# Reading a Shikimate Kinase Binder, Substitution by Substitution

## The target and its site

The target is shikimate kinase from Candidatus Roizmanbacteria, possibly one domain of a longer protein. Shikimate kinases attach a phosphate to shikimate, a step on the route to aromatic amino acids.

Target sequence: MDNLILIGLKNCGKTTLARKISDHFKMYLIKIDDLIEKQHAKDKKEKLTFREIFKKWGKDYFRSLETRILKEIERNKLKEIVVDCGGGVPMREENRQILKKIGKVVFIDLDKEINFIRIMNNGIPAFFKYKNDPKKSFVEYEKERRALYGKLADYIIRIKNESPEEILKKIIKLKIFNV

The binder is a minibinder of 72 residues, and the design that serves as the first template is this one.

Starting binder: MEDLRELEREFARAHGIDDPIDRVKVGMALRTGLLSPSIEAAMAARSDPEARRVRERFERQYRRAQRRRRRQ

The predicted pose of the binder on its target:
Amino acid sequence: MDNLILIGLKNCGKTTLARKISDHFKMYLIKIDDLIEKQHAKDKKEKLTFREIFKKWGKDYFRSLETRILKEIERNKLKEIVVDCGGGVPMREENRQILKKIGKVVFIDLDKEINFIRIMNNGIPAFFKYKNDPKKSFVEYEKERRALYGKLADYIIRIKNESPEEILKKIIKLKIFNV
Amino acid sequence: MEDLRELEREFARAHGIDDPIDRVKVGMALRTGLLSPSIEAAMAARSDPEARRVRERFERQYRRAQRRRRRQ
């Protein structure tokens, strides 16, 4: 059974879907951000959420933890895992190469208008470039990431209003694990 | 019914496992029945009663997971 890697924009529904995949295929769910928190706590003796780590220690440090964790997953030859990646993980070329070695990459491609609404429900993100024009900020953010996600992915699942159960059925129909 | 997330934590604590990937390997054994050599080594390194009790609970859940994977 191959490993499965989920990528997608912030609030695309990856986490809920990852749990359903884990339950259906009896795979172990790895959330990269949870491992980042644990690694940081071990290294710095400081318990922070992944968002607090990013804010306090910065982007380069956070990306270094992402890469370190991916290298460890690959090195340890972990099998029968579903990996829930933070949206920034695929932005580093080294990470893209490692992800392809770990397993099959599935891009959860939520309709961009629905995704924008979901993101904005939590307030304007700190990474939005134009604070007075959140829609323009989102368009730039998603365009860059979508291009990289589309190029990286082995499978693209396009969603609008499908339930998590309906999306799981689409993934089962792909026969990713039909070896 | 055993809470596998709590058993993972108790097993890791009792066996001195603090590395995040080694914690994942404990969880994988409990959920998928895949036991890594590094976790076997950690079990063999401990003989204290607390570690032994947690290991017995771990082995019961690991055996259940192995049965499921044999059936697919």
């Amino acid at each position: 059974m191959d490993n499965l890697i989920l990528i997608g924009l912030k609030n695309c529904g990856k986490t809920t879907l990852a749990r359903k995949i884990s339950d259906h295929f009896k795979m172990y769910l790895i959330k990269i951000d949870d491992l980042i928190e644990k690694q940081h706590a071990k290294d710095k003796k400081e318990k922070l959420t992944f968002r607090e780590i990013f804010k306090k220690w910065g982007k380069d440090y956070f990306r270094s933890l992402e890469t370190r964790i991916l290298k460890e997953i690959e090195r340890n030859k972990l099998k029968e895992i579903v990996v829930d990646c933070g949206g920034g993980v695929p932005m580093r070329e080294e990470n893209r190469q490692i992800l392809k070695k770990i397993g099959k990459v599935v891009f959860i491609d939520l309709d961009k208008e629905i995704n924008f609404i979901r993101i904005m429900n939590n307030g304007i993100p700190a990474f939005f470039k134009y604070k007075n024009d959140p829609k323009k900020s989102f368009v730039e953010y998603e365009k860059e990431r979508r291009a990289l996600y589309g190029k990286l992915a082995d499978y693209i699942i396009r969603i609008k209003n499908e339930s998590p159960e309906e999306i799981l059925k689409k993934i089962i129909k792909l026969k990713i694990f039909n070896v | 019914m055993e809470d596998l997330r709590e058993l993972e934590r108790e097993f890791a604590r009792a066996h001195g496992i603090d590395d995040p990937i080694d914690r994942v390997k404990v969880g994988m054994a409990l959920r998928t029945g895949l036991l890594s050599p590094s976790i076997e080594a950690a079990m063999a390194a401990r003989s204290d009663p607390e570690a032994r009790r947690v290991r017995e609970r771990f082995e019961r859940q690991y055996r259940r997971a192995q049965r499921r994977r044999r059936r697919q």

The target's site mixes two characters. Y28, I30, L35, I73 and I81 offer greasy or aromatic surface, while K38, K42, E72 and E80 bring charge. The binder meets it mostly through its helix 2, with help from helix 1, the loop before helix 2 and the C-terminal end.

Structures and rankings alike come from computation, not from the bench, so whether any of these designs really binds is unknown. Each variant below is compared with the current template, and it replaces that template only if it ranks higher.

## R31M and L34I

Q: Binder residue 31 lies in helix 2, and residue 34 in the loop just after it. What happens when R31 becomes methionine and L34 becomes isoleucine?

A: The variant ranks level with the template, which stays in place. R31 makes an H-bond to the target's S22, a salt bridge with its D23 and a packing contact with its Y28; M31 keeps only the last. I34 rests on the target's E80, as L34 does. The polar contacts of R31 therefore seem to add little, though the paired change leaves some doubt.

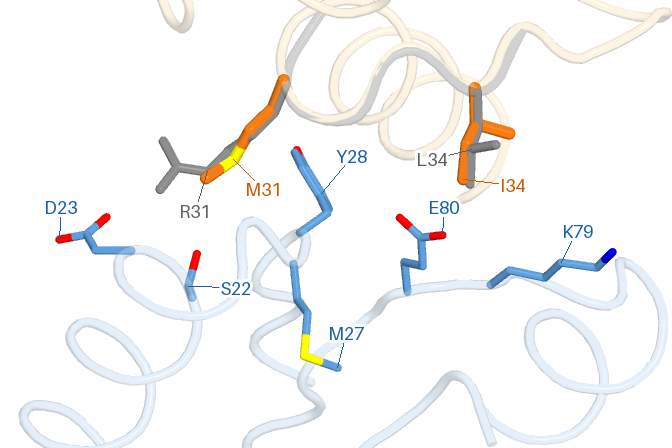
R31M and L34I in close-up, old side chains gray, new ones orange, and target residues S22, D23, M27, Y28, K79 and E80 blue. Each close-up shows one of several predicted models, with close polar atoms joined by dashes; the text follows the consensus of the predictions, so the two can differ.

## R31H and R70A

Q: The same helix 2 position now takes histidine, and R70 in the binder's helix 4 becomes alanine. Does the ranking move?

A: It does: this variant ranks higher and becomes the new template, carrying H31 and A70 forward. H31 gives up the contacts with the target's S22 and D23 but still packs against Y28. Position 70 has no steady target contact before or after. One plausible reason is that aromatic histidine suits a tyrosine neighbor, but R70A is not tested apart from it.

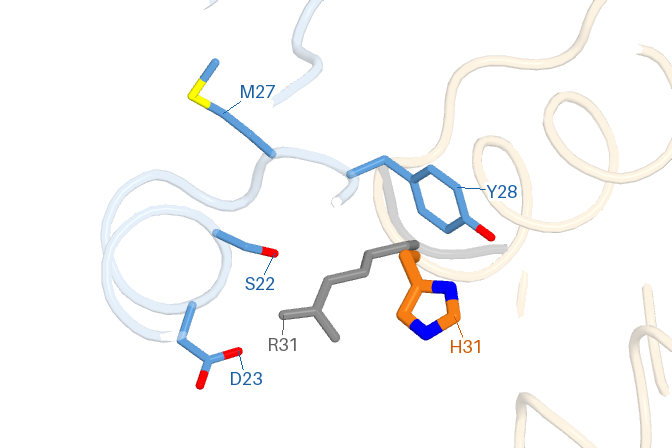
R31H in close-up with target residues S22, D23, M27 and Y28.

## D18Q, P20E and M28I

Q: D18 sits in the loop before helix 2, P20 at the start of that helix and M28 further along it. How does the variant fare with all three replaced?

A: It is predicted to be harmless overall, neither gaining nor losing rank, and the template stands. Q18 loses D18's salt bridge with the target's K42 and only grazes it. E20 keeps packing on K38 but leaves Q39, while I28 holds all of M28's contacts: Y28, L78 and I81. Elsewhere, binder residues R5 and E8 gain H-bonds to the target's Y28, and D19 loses its salt bridge with K42. Gains and losses may offset one another.

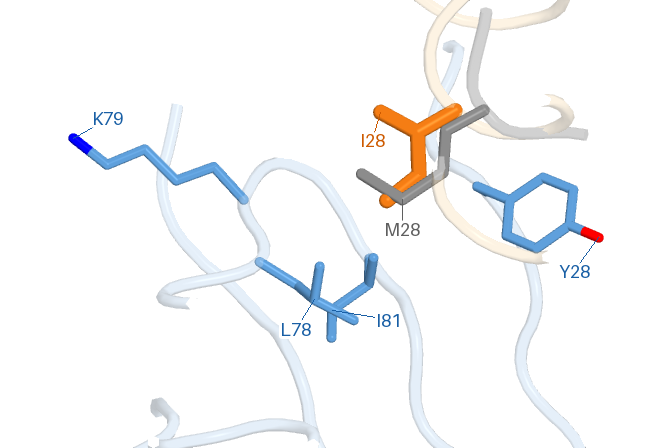
M28I in close-up with target residues Y28, L78, K79 and I81.

## I21K and H31M

Q: Both positions are in the binder's helix 2. What follows from putting lysine at 21 and methionine at 31?

A: The variant falls far below the template and is dropped. I21 packs on the target's E72 and N76, and H31 on its Y28; with the substitutions, the model can no longer place the binder with confidence, so there are no new contacts to read. Trading a greasy side chain for a charged one at 21 is a plausible cause, but the pair is not separated.

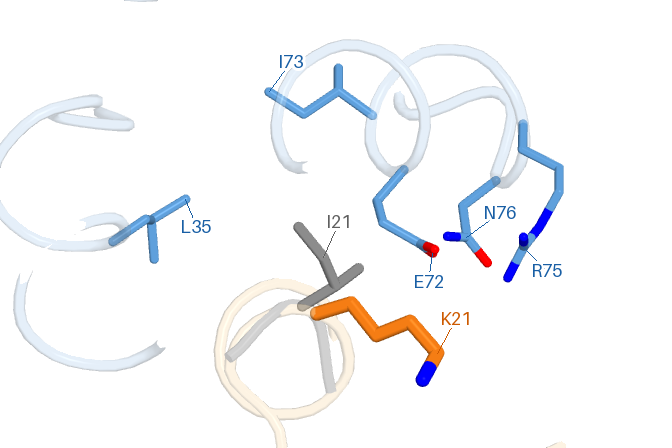
I21K in close-up with target residues L35, E72, I73, R75 and N76.

## P20M and R69Q

Q: Here P20, at the start of helix 2, becomes methionine, and R69 in helix 4 becomes glutamine. Is that a good exchange?

A: No, the variant scores below the template, which is kept. M20 shifts its packing from the target's K38 and Q39 to L35, I69 and E72. Q69 replaces R69's salt bridge with E80 by an H-bond to the backbone of K26, and binder D19 loses its salt bridge with K42. The lost charge pairs may outweigh the new greasy contact.

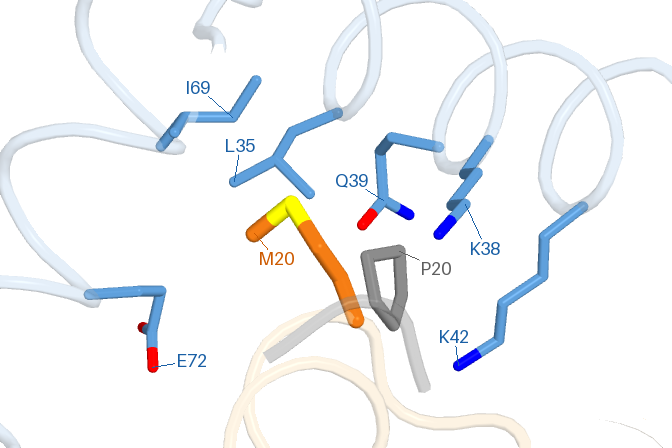
P20M in close-up with target residues L35, K38, Q39, K42, I69 and E72.

## E8Q and D18E

Q: E8 is in the binder's helix 1 and D18 in the loop before helix 2. What do glutamine at 8 and glutamate at 18 do?

A: Predicted affinity is essentially unchanged, and neither substitution is carried forward. Q8 forms an H-bond to the target's Y28, which E8 only brushes. E18, despite keeping its negative charge, loses D18's salt bridge with K42 and touches that lysine lightly. A gain at one end may cancel a loss at the other.

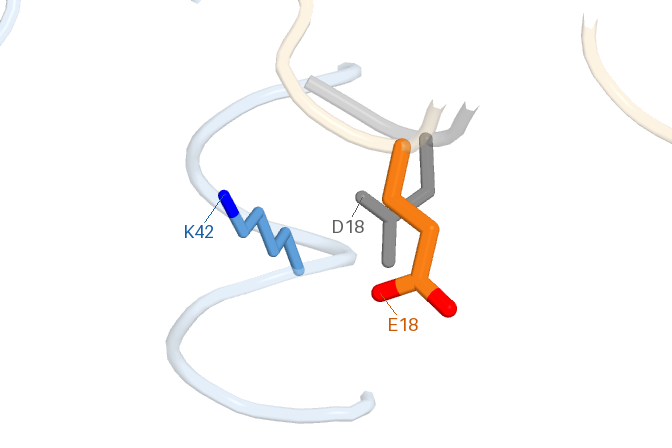
D18E in close-up with target residue K42.

## I21V and L34F

Q: Suppose I21 in helix 2 is trimmed to valine while L34, in the loop after it, grows to phenylalanine. Which way does the ranking go?

A: Downward; the variant is predicted to be harmful, and the template holds. V21 still packs on the target's E72 and N76. F34 loses L34's contact with E80, and binder T32 loses its contact with M27. The bulk of phenylalanine may fit poorly in this loop, though the smaller V21 could also contribute.

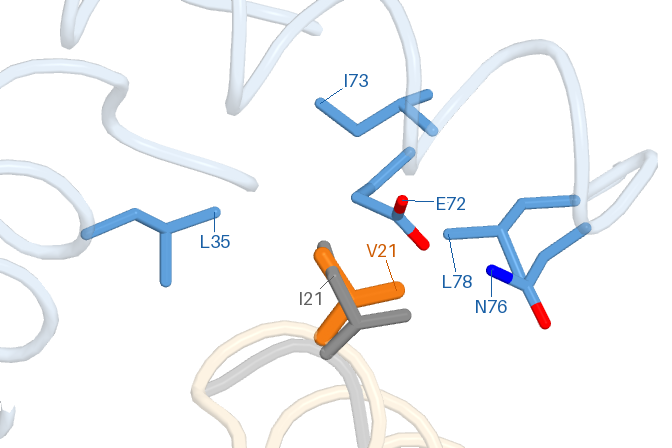
I21V in close-up with target residues L35, E72, I73, N76 and L78.

## I21L, K25Q and L34R

Q: Two helix 2 positions change, I21 to leucine and K25 to glutamine, and L34 in the loop becomes arginine. Do they help together?

A: They do not: predicted affinity decreases and the template remains. L21 reaches the target's E72, I73 and L78 but leaves N76. Q25 still packs on N76 and L78 without K25's H-bond to N76. R34 even adds a salt bridge with E80. The contacts only partly explain the drop, with the missing H-bond one candidate.

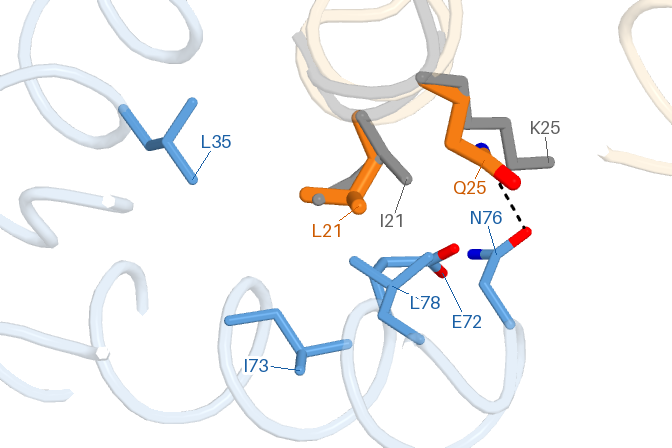
I21L and K25Q in close-up with target residues L35, E72, I73, N76 and L78.

## E8Q and R23Y

Q: Glutamine returns at helix 1 position 8, this time alongside tyrosine in place of R23 in helix 2. What is the result?

A: This variant scores above the template and replaces it, so Q8 and Y23 are carried forward. Q8 again makes an H-bond to the target's Y28. R23 sits near K38, positive beside positive, whereas Y23 packs on that lysine. Relief of the charge clash is a likely contributor, though the two changes arrive together.

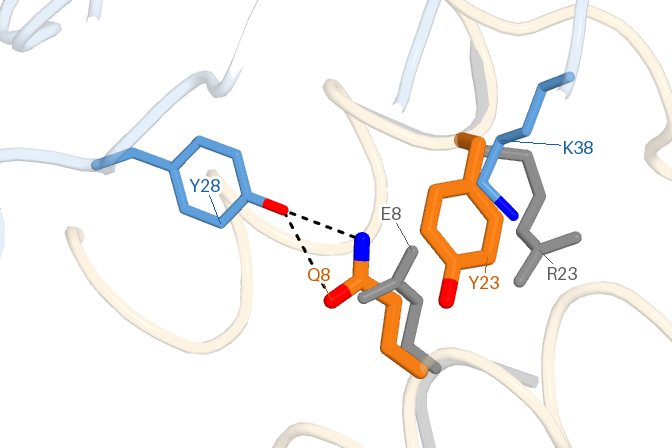
E8Q and R23Y in close-up with target residues Y28 and K38.

## R5Q and V24L

Q: R5 lies in helix 1 and V24 in helix 2. Can glutamine and leucine take their places?

A: Not without cost: the variant ranks lower, and the template is retained. L24 packs on the same target residues as V24, namely Y28, I30 and L35, and position 5 has no steady contact either way. The contacts do not explain the drop; leucine's extra size is only a possibility.

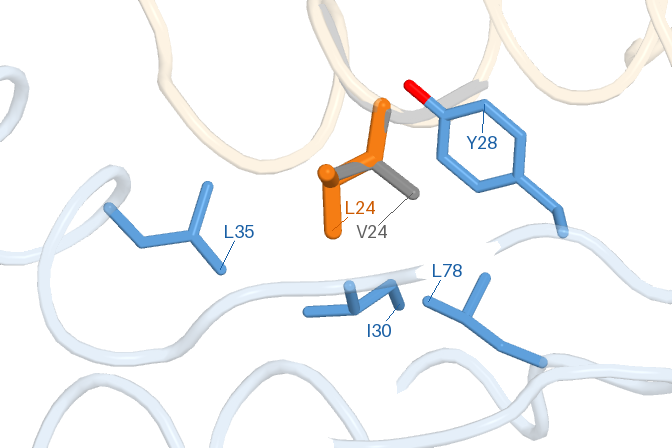
V24L in close-up with target residues Y28, I30, L35 and L78.

## T32L, S47N and Q72R

Q: T32 is in helix 2, S47 in a loop and Q72 at the binder's very end. What happens when they become leucine, asparagine and arginine?

A: Predicted affinity increases, and all three substitutions enter the new template. L32 packs on the target's M27 and Y28, as T32 does, but with a greasier side chain. R72 forms a salt bridge with E80, where Q72 merely grazes K26. N47 makes no steady contact, like S47. Some packing by binder K25, M28 and L34 disappears. Opposite charges meeting at E80 may help, but no single change can claim the gain.

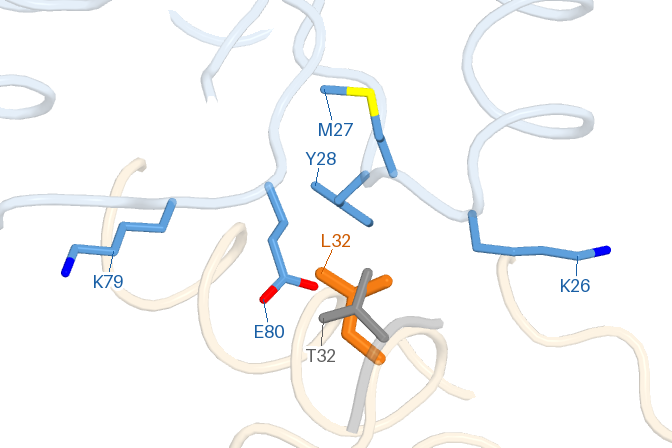
T32L in close-up with target residues K26, M27, Y28, K79 and E80.

## M28A and L32M

Q: Two greasy helix 2 residues change at once, M28 to alanine and L32 to methionine. How much does that matter?

A: A great deal: the variant ranks far lower, and the template is untouched. M28 packs on the target's Y28 and I81, while A28 has only a faint contact with Y28. M32 keeps M27 but trades Y28 for K26. New contacts from binder D18 to K42 and I21 to I73 do not rescue it. Alanine is probably too small to fill methionine's place, though L32M may share the blame.

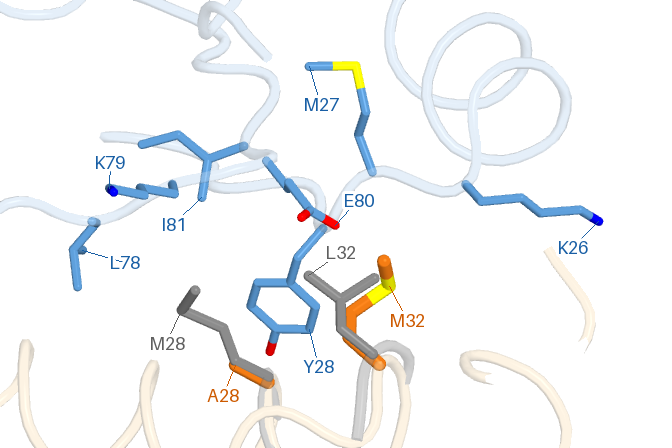
L32M and M28A in close-up with target residues K26, M27, Y28, L78, K79, E80 and I81.

## K25R and A41R

Q: K25 in helix 2 and A41 in helix 3 both become arginine. Does the ranking respond?

A: Hardly at all; the variant is about even with the template, which carries on. R25 keeps the H-bond to the target's N76 but not the packing on it, and position 41 has no steady contact before or after. Lysine and arginine share a positive charge, which may be why the swap is tolerated.

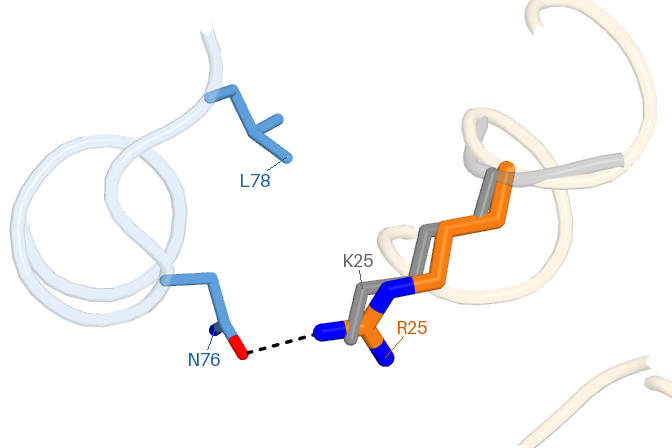
K25R in close-up with target residues N76 and L78.

## Q8V, P20Q and L32N

Q: Valine goes in at helix 1 position 8, and glutamine and asparagine at helix 2 positions 20 and 32. Does the interface survive?

A: Apparently not. The variant scores far below the template, and the model offers no reliable placement for it. At stake are Q8's H-bond to the target's Y28, P20's packing on L35, K38, Q39 and I69, and L32's on M27 and Y28. Valine cannot make a side-chain H-bond, and asparagine is a poor greasy surface, but the three effects cannot be divided.

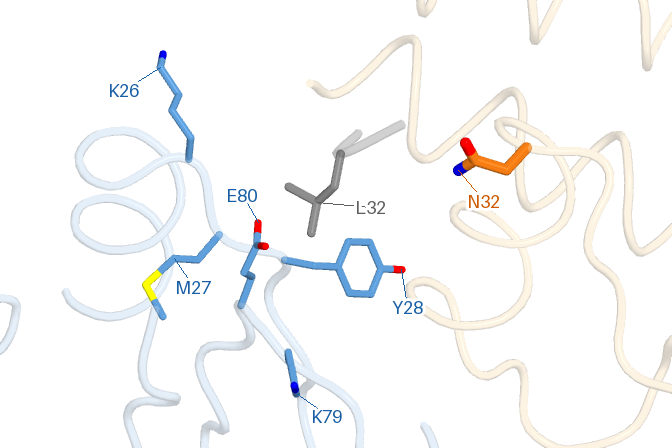
L32N laid onto the earlier design's pose, with target residues K26, M27, Y28, K79 and E80.

## Q8V and V24M

Q: Valine is tried again at position 8, now with methionine replacing V24 in helix 2. What changes?

A: The variant is predicted to be strongly harmful, and the template stays. V8 has no steady contact, so Q8's H-bond to the target's Y28 is gone. M24 still packs on Y28, I30 and L35, and D18 gains a salt bridge with K42. The lost H-bond is the clearest change, although V24M may add to the damage.

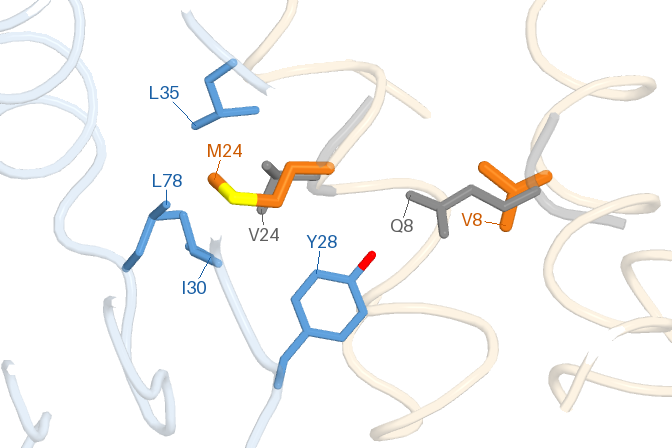
V24M and Q8V in close-up with target residues Y28, I30, L35 and L78.

## The design that remains

The overall best is the template formed by T32L, S47N and Q72R on top of R31H, R70A, E8Q and R23Y. It ranks far above the starting design, and its modelled interface is confident.

Final binder: MEDLRELQREFARAHGIDDPIDYVKVGMALHLGLLSPSIEAAMAARNDPEARRVRERFERQYRRAQRRRARR

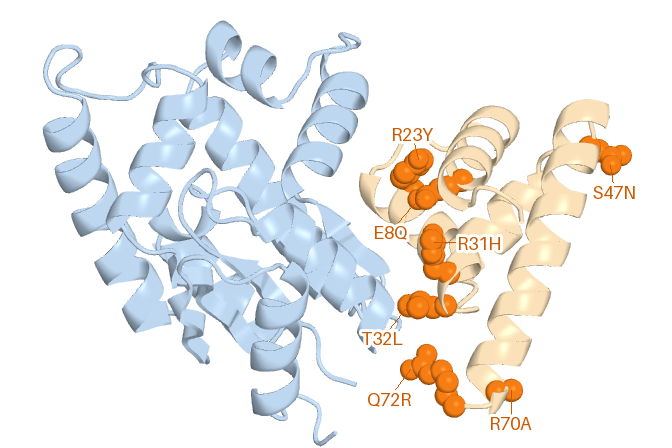
The whole final complex, target pale blue and binder pale orange, with side chains that differ from the start as orange spheres.

## What this target wants from a binder

The predictions favor a greasy face on helix 2. Positions 21, 24, 28 and 32 carry it, meeting the target's Y28, I30, M27, I81 and the E72/N76 patch. Isoleucine at 21 and valine at 24 outrank every alternative tried, though always in mixed variants. Position 28 accepts methionine or isoleucine, while alanine appears in a steep drop. Leucine looks best at 32.

Around that face, polar groups need matching partners. Glutamine at 8 can make an H-bond to Y28, and both variants with valine there fall far. Position 25 tolerates lysine or arginine near N76. Arginines at 69 and 72 pair with E80, and tyrosine at 23 avoids setting a positive charge beside K38. Histidine at 31 sits well against Y28.

Other positions are more forgiving or less clear. Changes at 18 cost little in the variants tried, and proline at 20 remains the safest choice. An added salt bridge from position 34 does not rescue its variant, so a new contact alone is no guarantee. The predictions advise against charge within the greasy face, against shrinking its larger side chains, and against placing positive groups near the target's lysines.